The binder covers a mostly loop-built surface of a bacterial ASCH domain-containing protein, with short stretches of helix and strand mixed in. The structures here are model-generated, and every effect on binding is a prediction drawn from them, not a measurement.

The target: MKKYPAISIVSPNGENIARGIKTIEVRSWKPTIDLNTDLVIVENEIFLRGLGQTDPNARAVAIVKIRNIREFTEDDIQAACASYWQEGYYSWELYDIRPLSTKPKVMAKRGIYEVSI

The starting nanobody: QVKLEESGGGLVQAGGSLRLSCAASERIITKYNMAWFRQAPGAEREFVAVILKSGGRTYYADSVKGRFTISRDNAKVTVYLQMNNLKREDTAVYFCAVLRGFPDSDYGDGAEYWGQGTQVTVSS

Structure prediction before any mutation:
């Protein structure tokens, strides 16, 4: 098993990344990992609203890299699979998207965390 | 604590119109984006429309664009959804919501408080 940084995304947007439909992830914060580093996408079913809340039934669905971090714009709505635009967010441009067919079960957490897959 | 009360639902024939209202218990609607969602039986709750706190800009799901209009009356602390040219697929429970974050990514779906919902039924 290998250790990776991971981020949680609520269904169905993890699968949208794995299928190449969603190529931009939108967050109000910049990632603390270096660009061009492998990042595991974990898809969870429930929203993690509180500090320390987890989802034990999540699945790792893809490994990606982040090419660039820039301001989120209205032109990004479709690629982000988003419903609307709002100022104060960042677009994380994803590339080198590698779907994980085995979809190993992981515990989803908030922020960037470590998984062994 | 925010309380949201939806009203204006009911039975309507296809092609008809309804106006939904969402009364808030506080003047919080000027501080947050306000949205409508809907849930058909056996389906997941889906986004319908949002009105932003700044500038009053609006966004709509593709399925309702051109037919539905979200608006806000800050003096009455009320958000409206005008639904025109209703179709059978618009049948659902409609929920008003307060959004505290971006709905698809950061810290969950963005919706913090939900109303009880109001049923809209579109008949042939």
């Amino acid at each position: 098993m290998k250790k990776y940084p991971a981020i949680s995304i609520v269904s169905p947007n993890g699968e949208n990344i794995a299928r190449g439909i969603k190529t931009i992830e939108v967050r109000s914060w910049k990632p603390t990992i270096d660009l061009n580093t492998d990042l595991v996408i974990v898809e969870n079913e429930i929203f993690l609203r509180g500090l320390g809340q987890t989802d034990p039934n999540a699945r790792a669905v893809a490994i990606v890299k982040i090419r660039n971090i820039r301001e989120f714009t209205e032109d990004d709505i479709q690629a982000a699979c988003a419903s609307y635009w709002q100022e104060g967010y960042y677009s994380w441009e994803l590339y080198d998207i590698r779907p994980l067919s085995t979809k190993p079960k992981v515990m989803a957490k908030r922020g960037i965390y470590e998984v062994s897959i | 604590q925010v309380k949201l009360e939806e009203s204006g639902g009911g039975l309507v024939q296809a092609g008809g119109s309804l106006r939904l209202s969402c009364a808030a218990s506080e003047r919080i609607i000027t501080k947050y984006n306000m949205a409508w969602f809907r849930q058909a039986p056996g389906a997941e709750r889906e986004f319908v429309a949002v009105i932003l706190k700044s500038g009053g800009r609006t966004y709509y799901a593709d399925s309702v664009k051109g037919r539905f209009t979200i608006s806000r009356d800050n003096a009455k602390v009320t958000v409206y959804l005008q639904m025109n040219n209703l179709k059978r697929e618009d049948t659902a429970v409609y929920f008003c919501a307060v959004l505290r974050g971006f709905p698809d990514s950061d810290y969950g779906d963005g919706a913090e408080y939900w109303g009880q919902g109001t049923q809209v039924t579109v008949s042939s």

Both chains are numbered sequentially, without antibody conventions. Mutations are always in the binder, and each variant is compared with the parent sequence, the best design so far.

The starting nanobody has no reliable pose, so its contacts are unknown. What does P103G do in CDR3? Predicted binding is essentially unchanged, and the parent stays. Glycine should loosen the loop, but the pose remains uncertain.

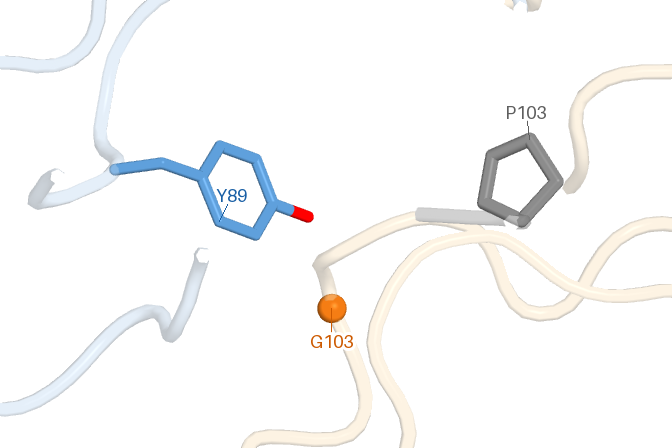
P103G near target Y89, with the old side chain gray, the new one orange and the target blue. Throughout, dashed lines are the polar contacts of just the one model drawn; some don't hold up in repeat predictions, and the text doesn't count them.

What about N33I+V50F, in CDR1 and CDR2, where contacts are likewise unknown? The pair is predicted to diminish binding and is dropped. Both side chains become larger and more hydrophobic, but no dependable pose emerges to explain the loss.

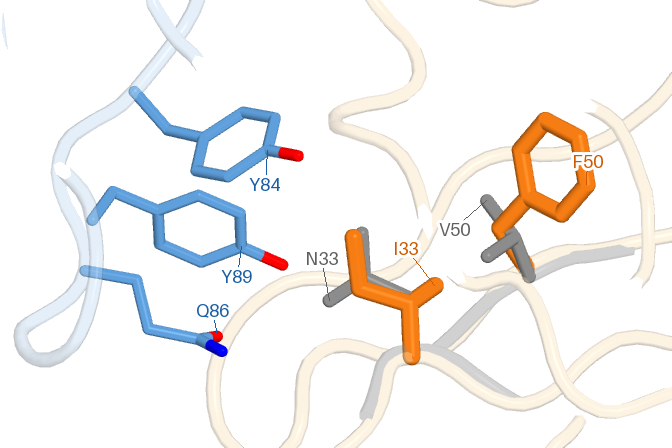
N33I+V50F with target Y84, Q86 and Y89.

How does K53N+D106N fare, neutralizing a charge each in CDR2 and CDR3 of the same unplaced parent? It brings a predicted gain and becomes the parent. Binder N53 makes no consistent contact, while N106 grazes target residues including V10, R27, F47 and R110. These light contacts do not reveal which mutation helps.

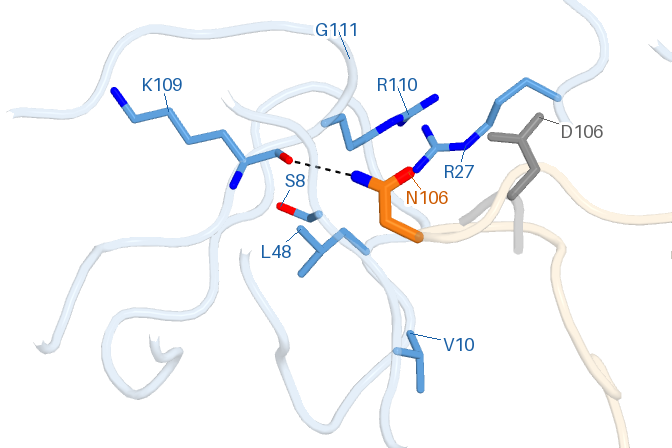
D106N with target S8, V10, R27, L48 and K109 to G111.

What if N106P replaces that lightly touching asparagine? The result is a predicted loss, so asparagine stays. The pose becomes uncertain again, perhaps because proline restricts the backbone in a way this version of CDR3 accommodates poorly.

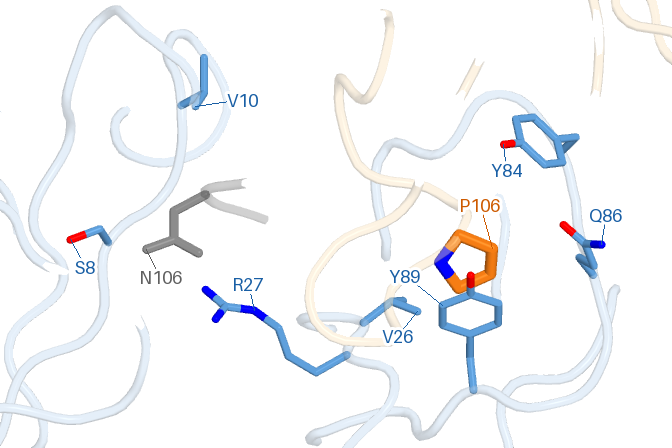
N106P laid onto the parent's pose, near target S8, V10, V26 and R27.

In CDR3, binder F102 rests against target A82 and Y84 and hydrogen-bonds through its backbone to Y89. Binder Y107 and D109 only brush target F47, the tyrosine also grazing L48, R49 and R110. What comes of F102P+Y107P+D109V?

The trio is predicted to boost binding and is carried forward. The pose shifts: binder P102 packs on target F47 and Y89, V109 meets target V10 and F47, and P107 has no steady partner. Binder P103 gains packing on target Y84 and a backbone-to-backbone hydrogen bond with S83. A stiffer loop offering nonpolar side chains to aromatic ones plausibly helps, though no mutation can be credited alone.

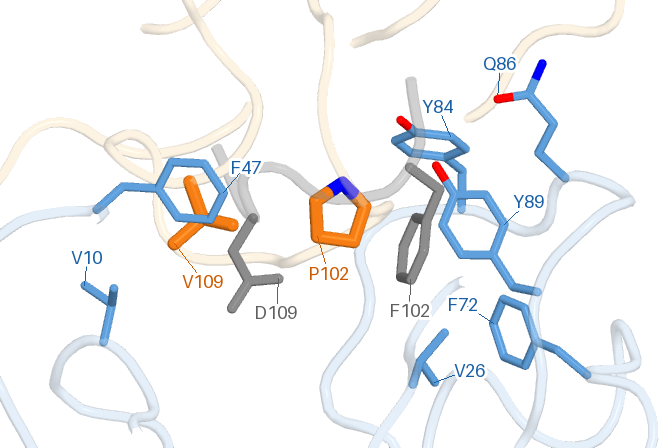
F102P and D109V with target V10, F47, Y84 and Y89.

Binder G108 has no lasting contact with the target. How does G108Q compare? A predicted gain makes it the parent. The glutamine finds no regular partner either, but binder G101 gains a backbone hydrogen bond to target Y84, and V109 packs on target I46. The benefit is probably indirect, through the loop's shape.

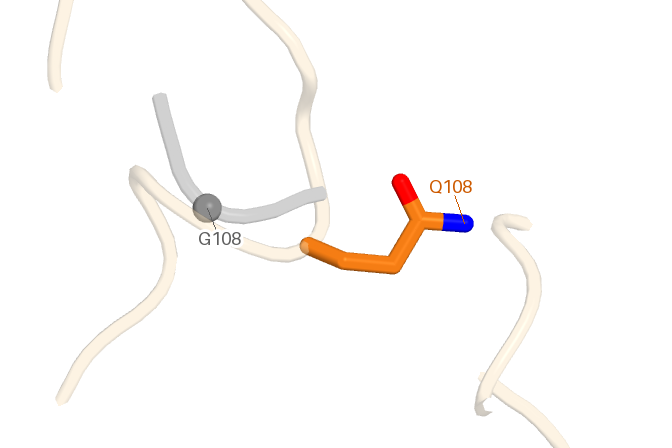
G108Q, with no target residue close enough to draw.

Binder N106 now hydrogen-bonds to the backbone of target S11. What does N106P do in this setting? It is predicted to boost binding and is kept. Proline only skims target S11, P12 and N13, and binder V109 loses target I46, so contacts do not explain the gain. Given the earlier loss with this mutation, proline seems to suit only the remodelled loop.

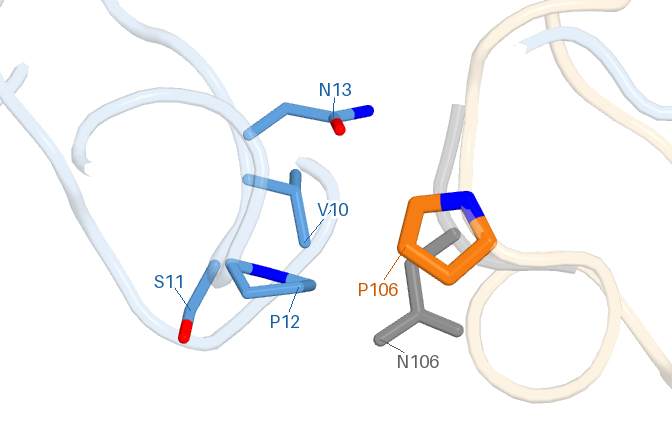
N106P beside target V10, S11, P12 and N13.

Binder G101 bonds to target Y84, P102 packs on target F47 and Y89, and S105 lightly touches target N13, F47 and S83. What follows from G101R+P102E+S105G?

A large predicted loss leaves the parent in place. In a shifted pose, binder R101 lacks a steady contact, E102 makes a backbone hydrogen bond to target Y89, and G105 grazes target V26, R27 and Y89. Binder P103 abandons target F72, S83 and Y84 for S28. New backbone bonds apparently cannot replace the lost aromatic packing.

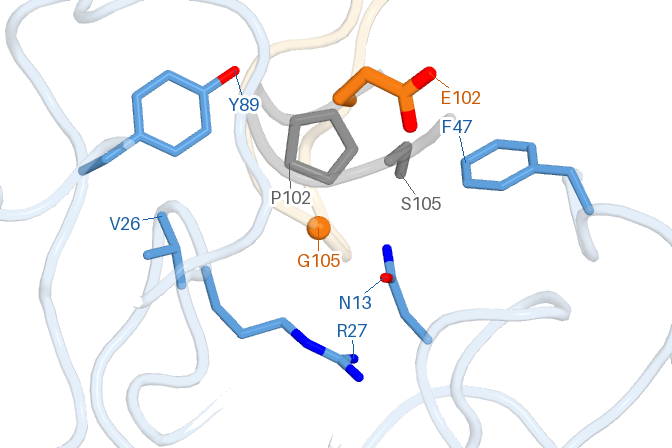
P102E and S105G with target N13, V26, R27, F47 and Y89.

Binder D104 forms a salt bridge with target K22, hydrogen-bonds with N13 and the V26 backbone, and packs on V26, A80 and A82, though it lies near the like-charged E25. How does D104Y fare?

It is predicted to diminish binding sharply and is discarded. Tyrosine packs on target I9, V10, N13 and F47 and hydrogen-bonds with E25 and S83, but the salt bridge is gone. The site probably needs a small, charged side chain more than extra packing.

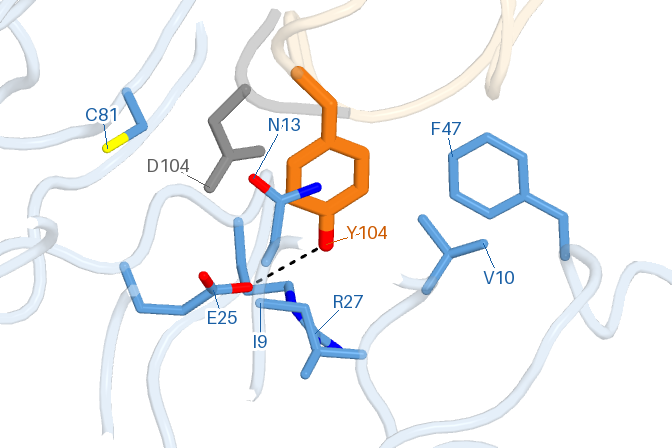
D104Y with target I9, V10, N13, E25 and F47.

Beside that aspartate, binder P103 packs on target F72, Y84 and Y89 and pairs its backbone with S83. What about P103S+D104F? The predicted loss is large, and neither mutation is kept. The binder shifts, with S103 bonding to the target's V26 backbone and F104 lying on target S83 and Y84. Binder P102 and V109 lose target F47 and V10, respectively. Giving up both the proline's aromatic packing and the salt bridge is the likely cost.

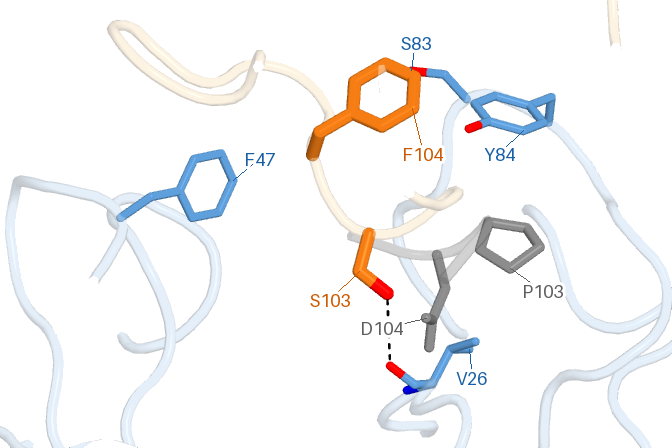
P103S+D104F with target V26, F47, S83 and Y84.

In CDR2, binder L52 packs on target Y84 and Q86, while R57 lies on target W85 and pairs with E74. In CDR3, E112 packs and forms a salt bridge with target R49. What does L52M+R57A+E112Y do? Predicted binding falls steeply, so the parent stands. No trustworthy pose remains. Removing two salt bridges may be responsible, but the three effects cannot be separated.

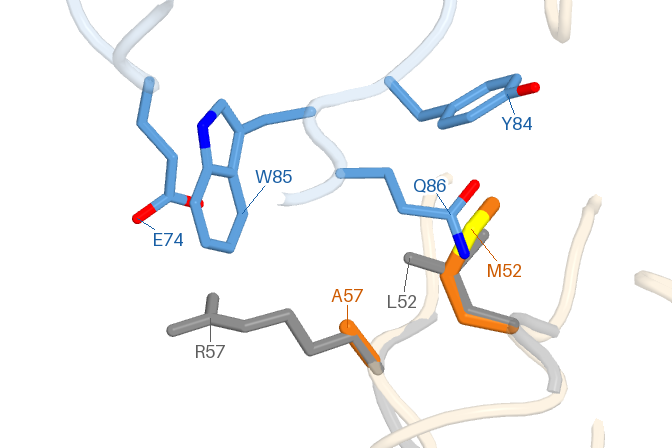
L52M and R57A laid onto the parent's pose, with target E74, Y84, W85 and Q86.

Binder Y59 in CDR2 packs on target I77, Y84 and W85 and hydrogen-bonds to E74 and the W85 backbone. What happens with Y59F? It gives a large predicted loss and is set aside. The pose becomes unreliable although only a hydroxyl is removed, suggesting that those hydrogen bonds anchor CDR2.

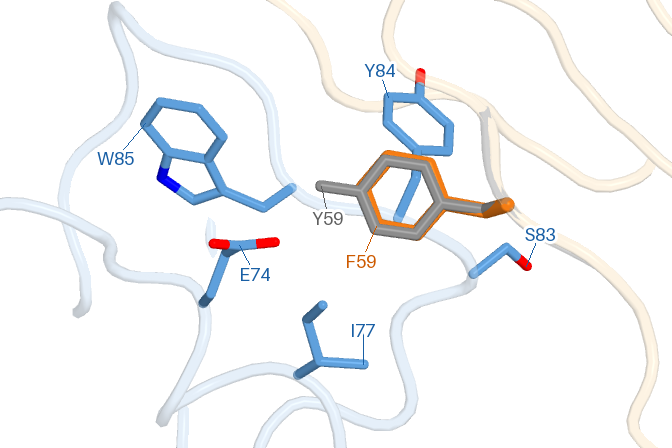
Y59F laid onto the parent's pose, with target E74, I77, Y84 and W85.

Binder V50 touches target Y84, P103 sits among the target's aromatics, and D104 pairs with target K22. What is the effect of V50W+P103Y+D104K? The variant is predicted to diminish binding greatly and is not retained. With no credible pose, the cause is uncertain: two bulky rings may crowd the interface, and lysine could repel target K22.

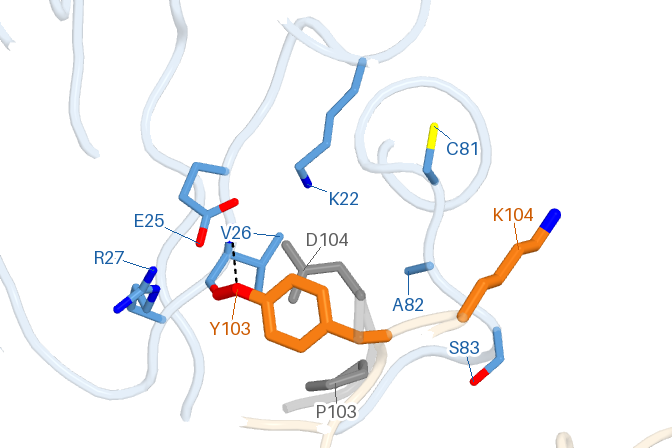
P103Y and D104K with target K22, E25, V26, A82 and S83.

Binder S54 in CDR2 just reaches target Q86, and G101 bonds through its backbone to target Y84. How does S54P+G101S compare? Predicted binding holds about level, and the parent stays. Both contacts persist, perhaps because neither depends much on the side chain. Elsewhere, small changes appear to cancel: binder R100 gains a backbone bond to target R49, while P102 loses target Y89.

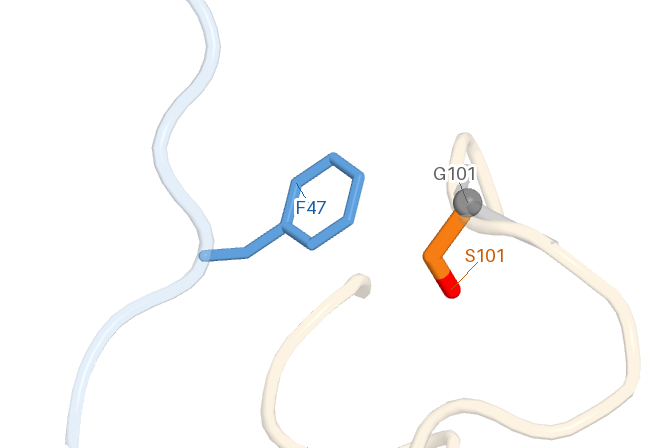
G101S near target F47.

What about G101N+E112M, at the glycine bonded to target Y84 and the glutamate paired with target R49? A large predicted loss rules it out, and the pose is no longer dependable. Methionine cannot form the salt bridge, and asparagine may fit the loop poorly; either could be the cause.

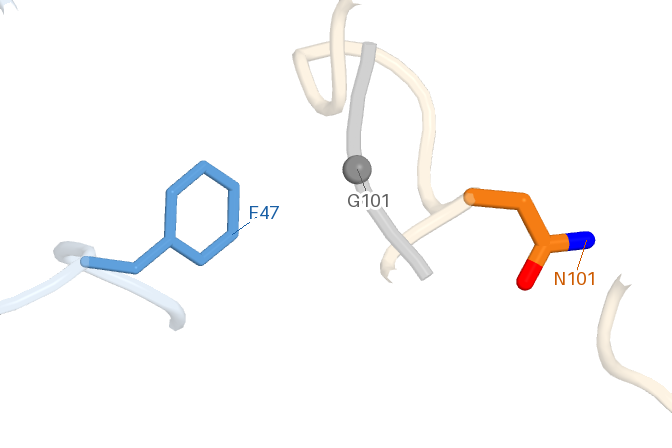
G101N with target F47 alongside.

The best design carries K53N+F102P+D106P+Y107P+G108Q+D109V. It has a confidently modelled interface and is predicted to bind far better than the start.

Its sequence: QVKLEESGGGLVQAGGSLRLSCAASERIITKYNMAWFRQAPGAEREFVAVILNSGGRTYYADSVKGRFTISRDNAKVTVYLQMNNLKREDTAVYFCAVLRGPPDSPPQVGAEYWGQGTQVTVSS

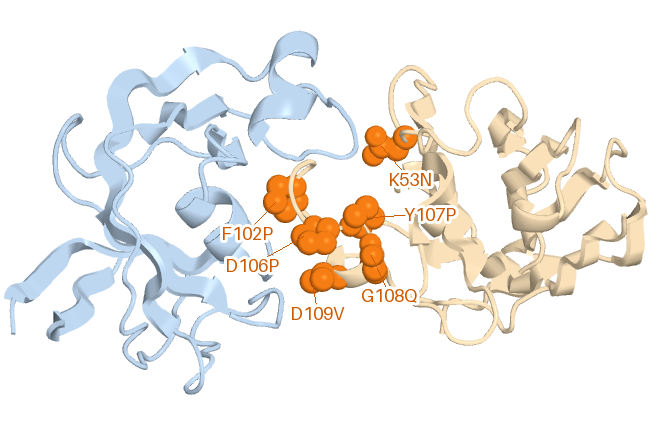
The final complex, with the target pale blue, the binder pale orange and the mutated side chains as orange spheres.

For this target, the predictions favor compact nonpolar residues against its aromatics: binder P102 and P103 on target F47, F72, Y84 and Y89, with V50 and L52 also meeting Y84. Nearby, binder V109 covers target V10, and N33 and N53 hydrogen-bond to target Q86. Single mutations argue most clearly for aspartate at binder 104, facing target K22, and tyrosine at 59, bonding to target E74 and W85. Less directly, the results support binder R57 opposite target E74, binder E112 opposite target R49, and a small residue at binder 101.

Prolines at binder 106 and 107 and glutamine at 108 probably serve the loop's shape, with the value of P106 depending on its neighbors. The predictions weigh against bulky rings at binder 104, removing the hydroxyl at 59, and trading salt bridges for hydrophobic side chains.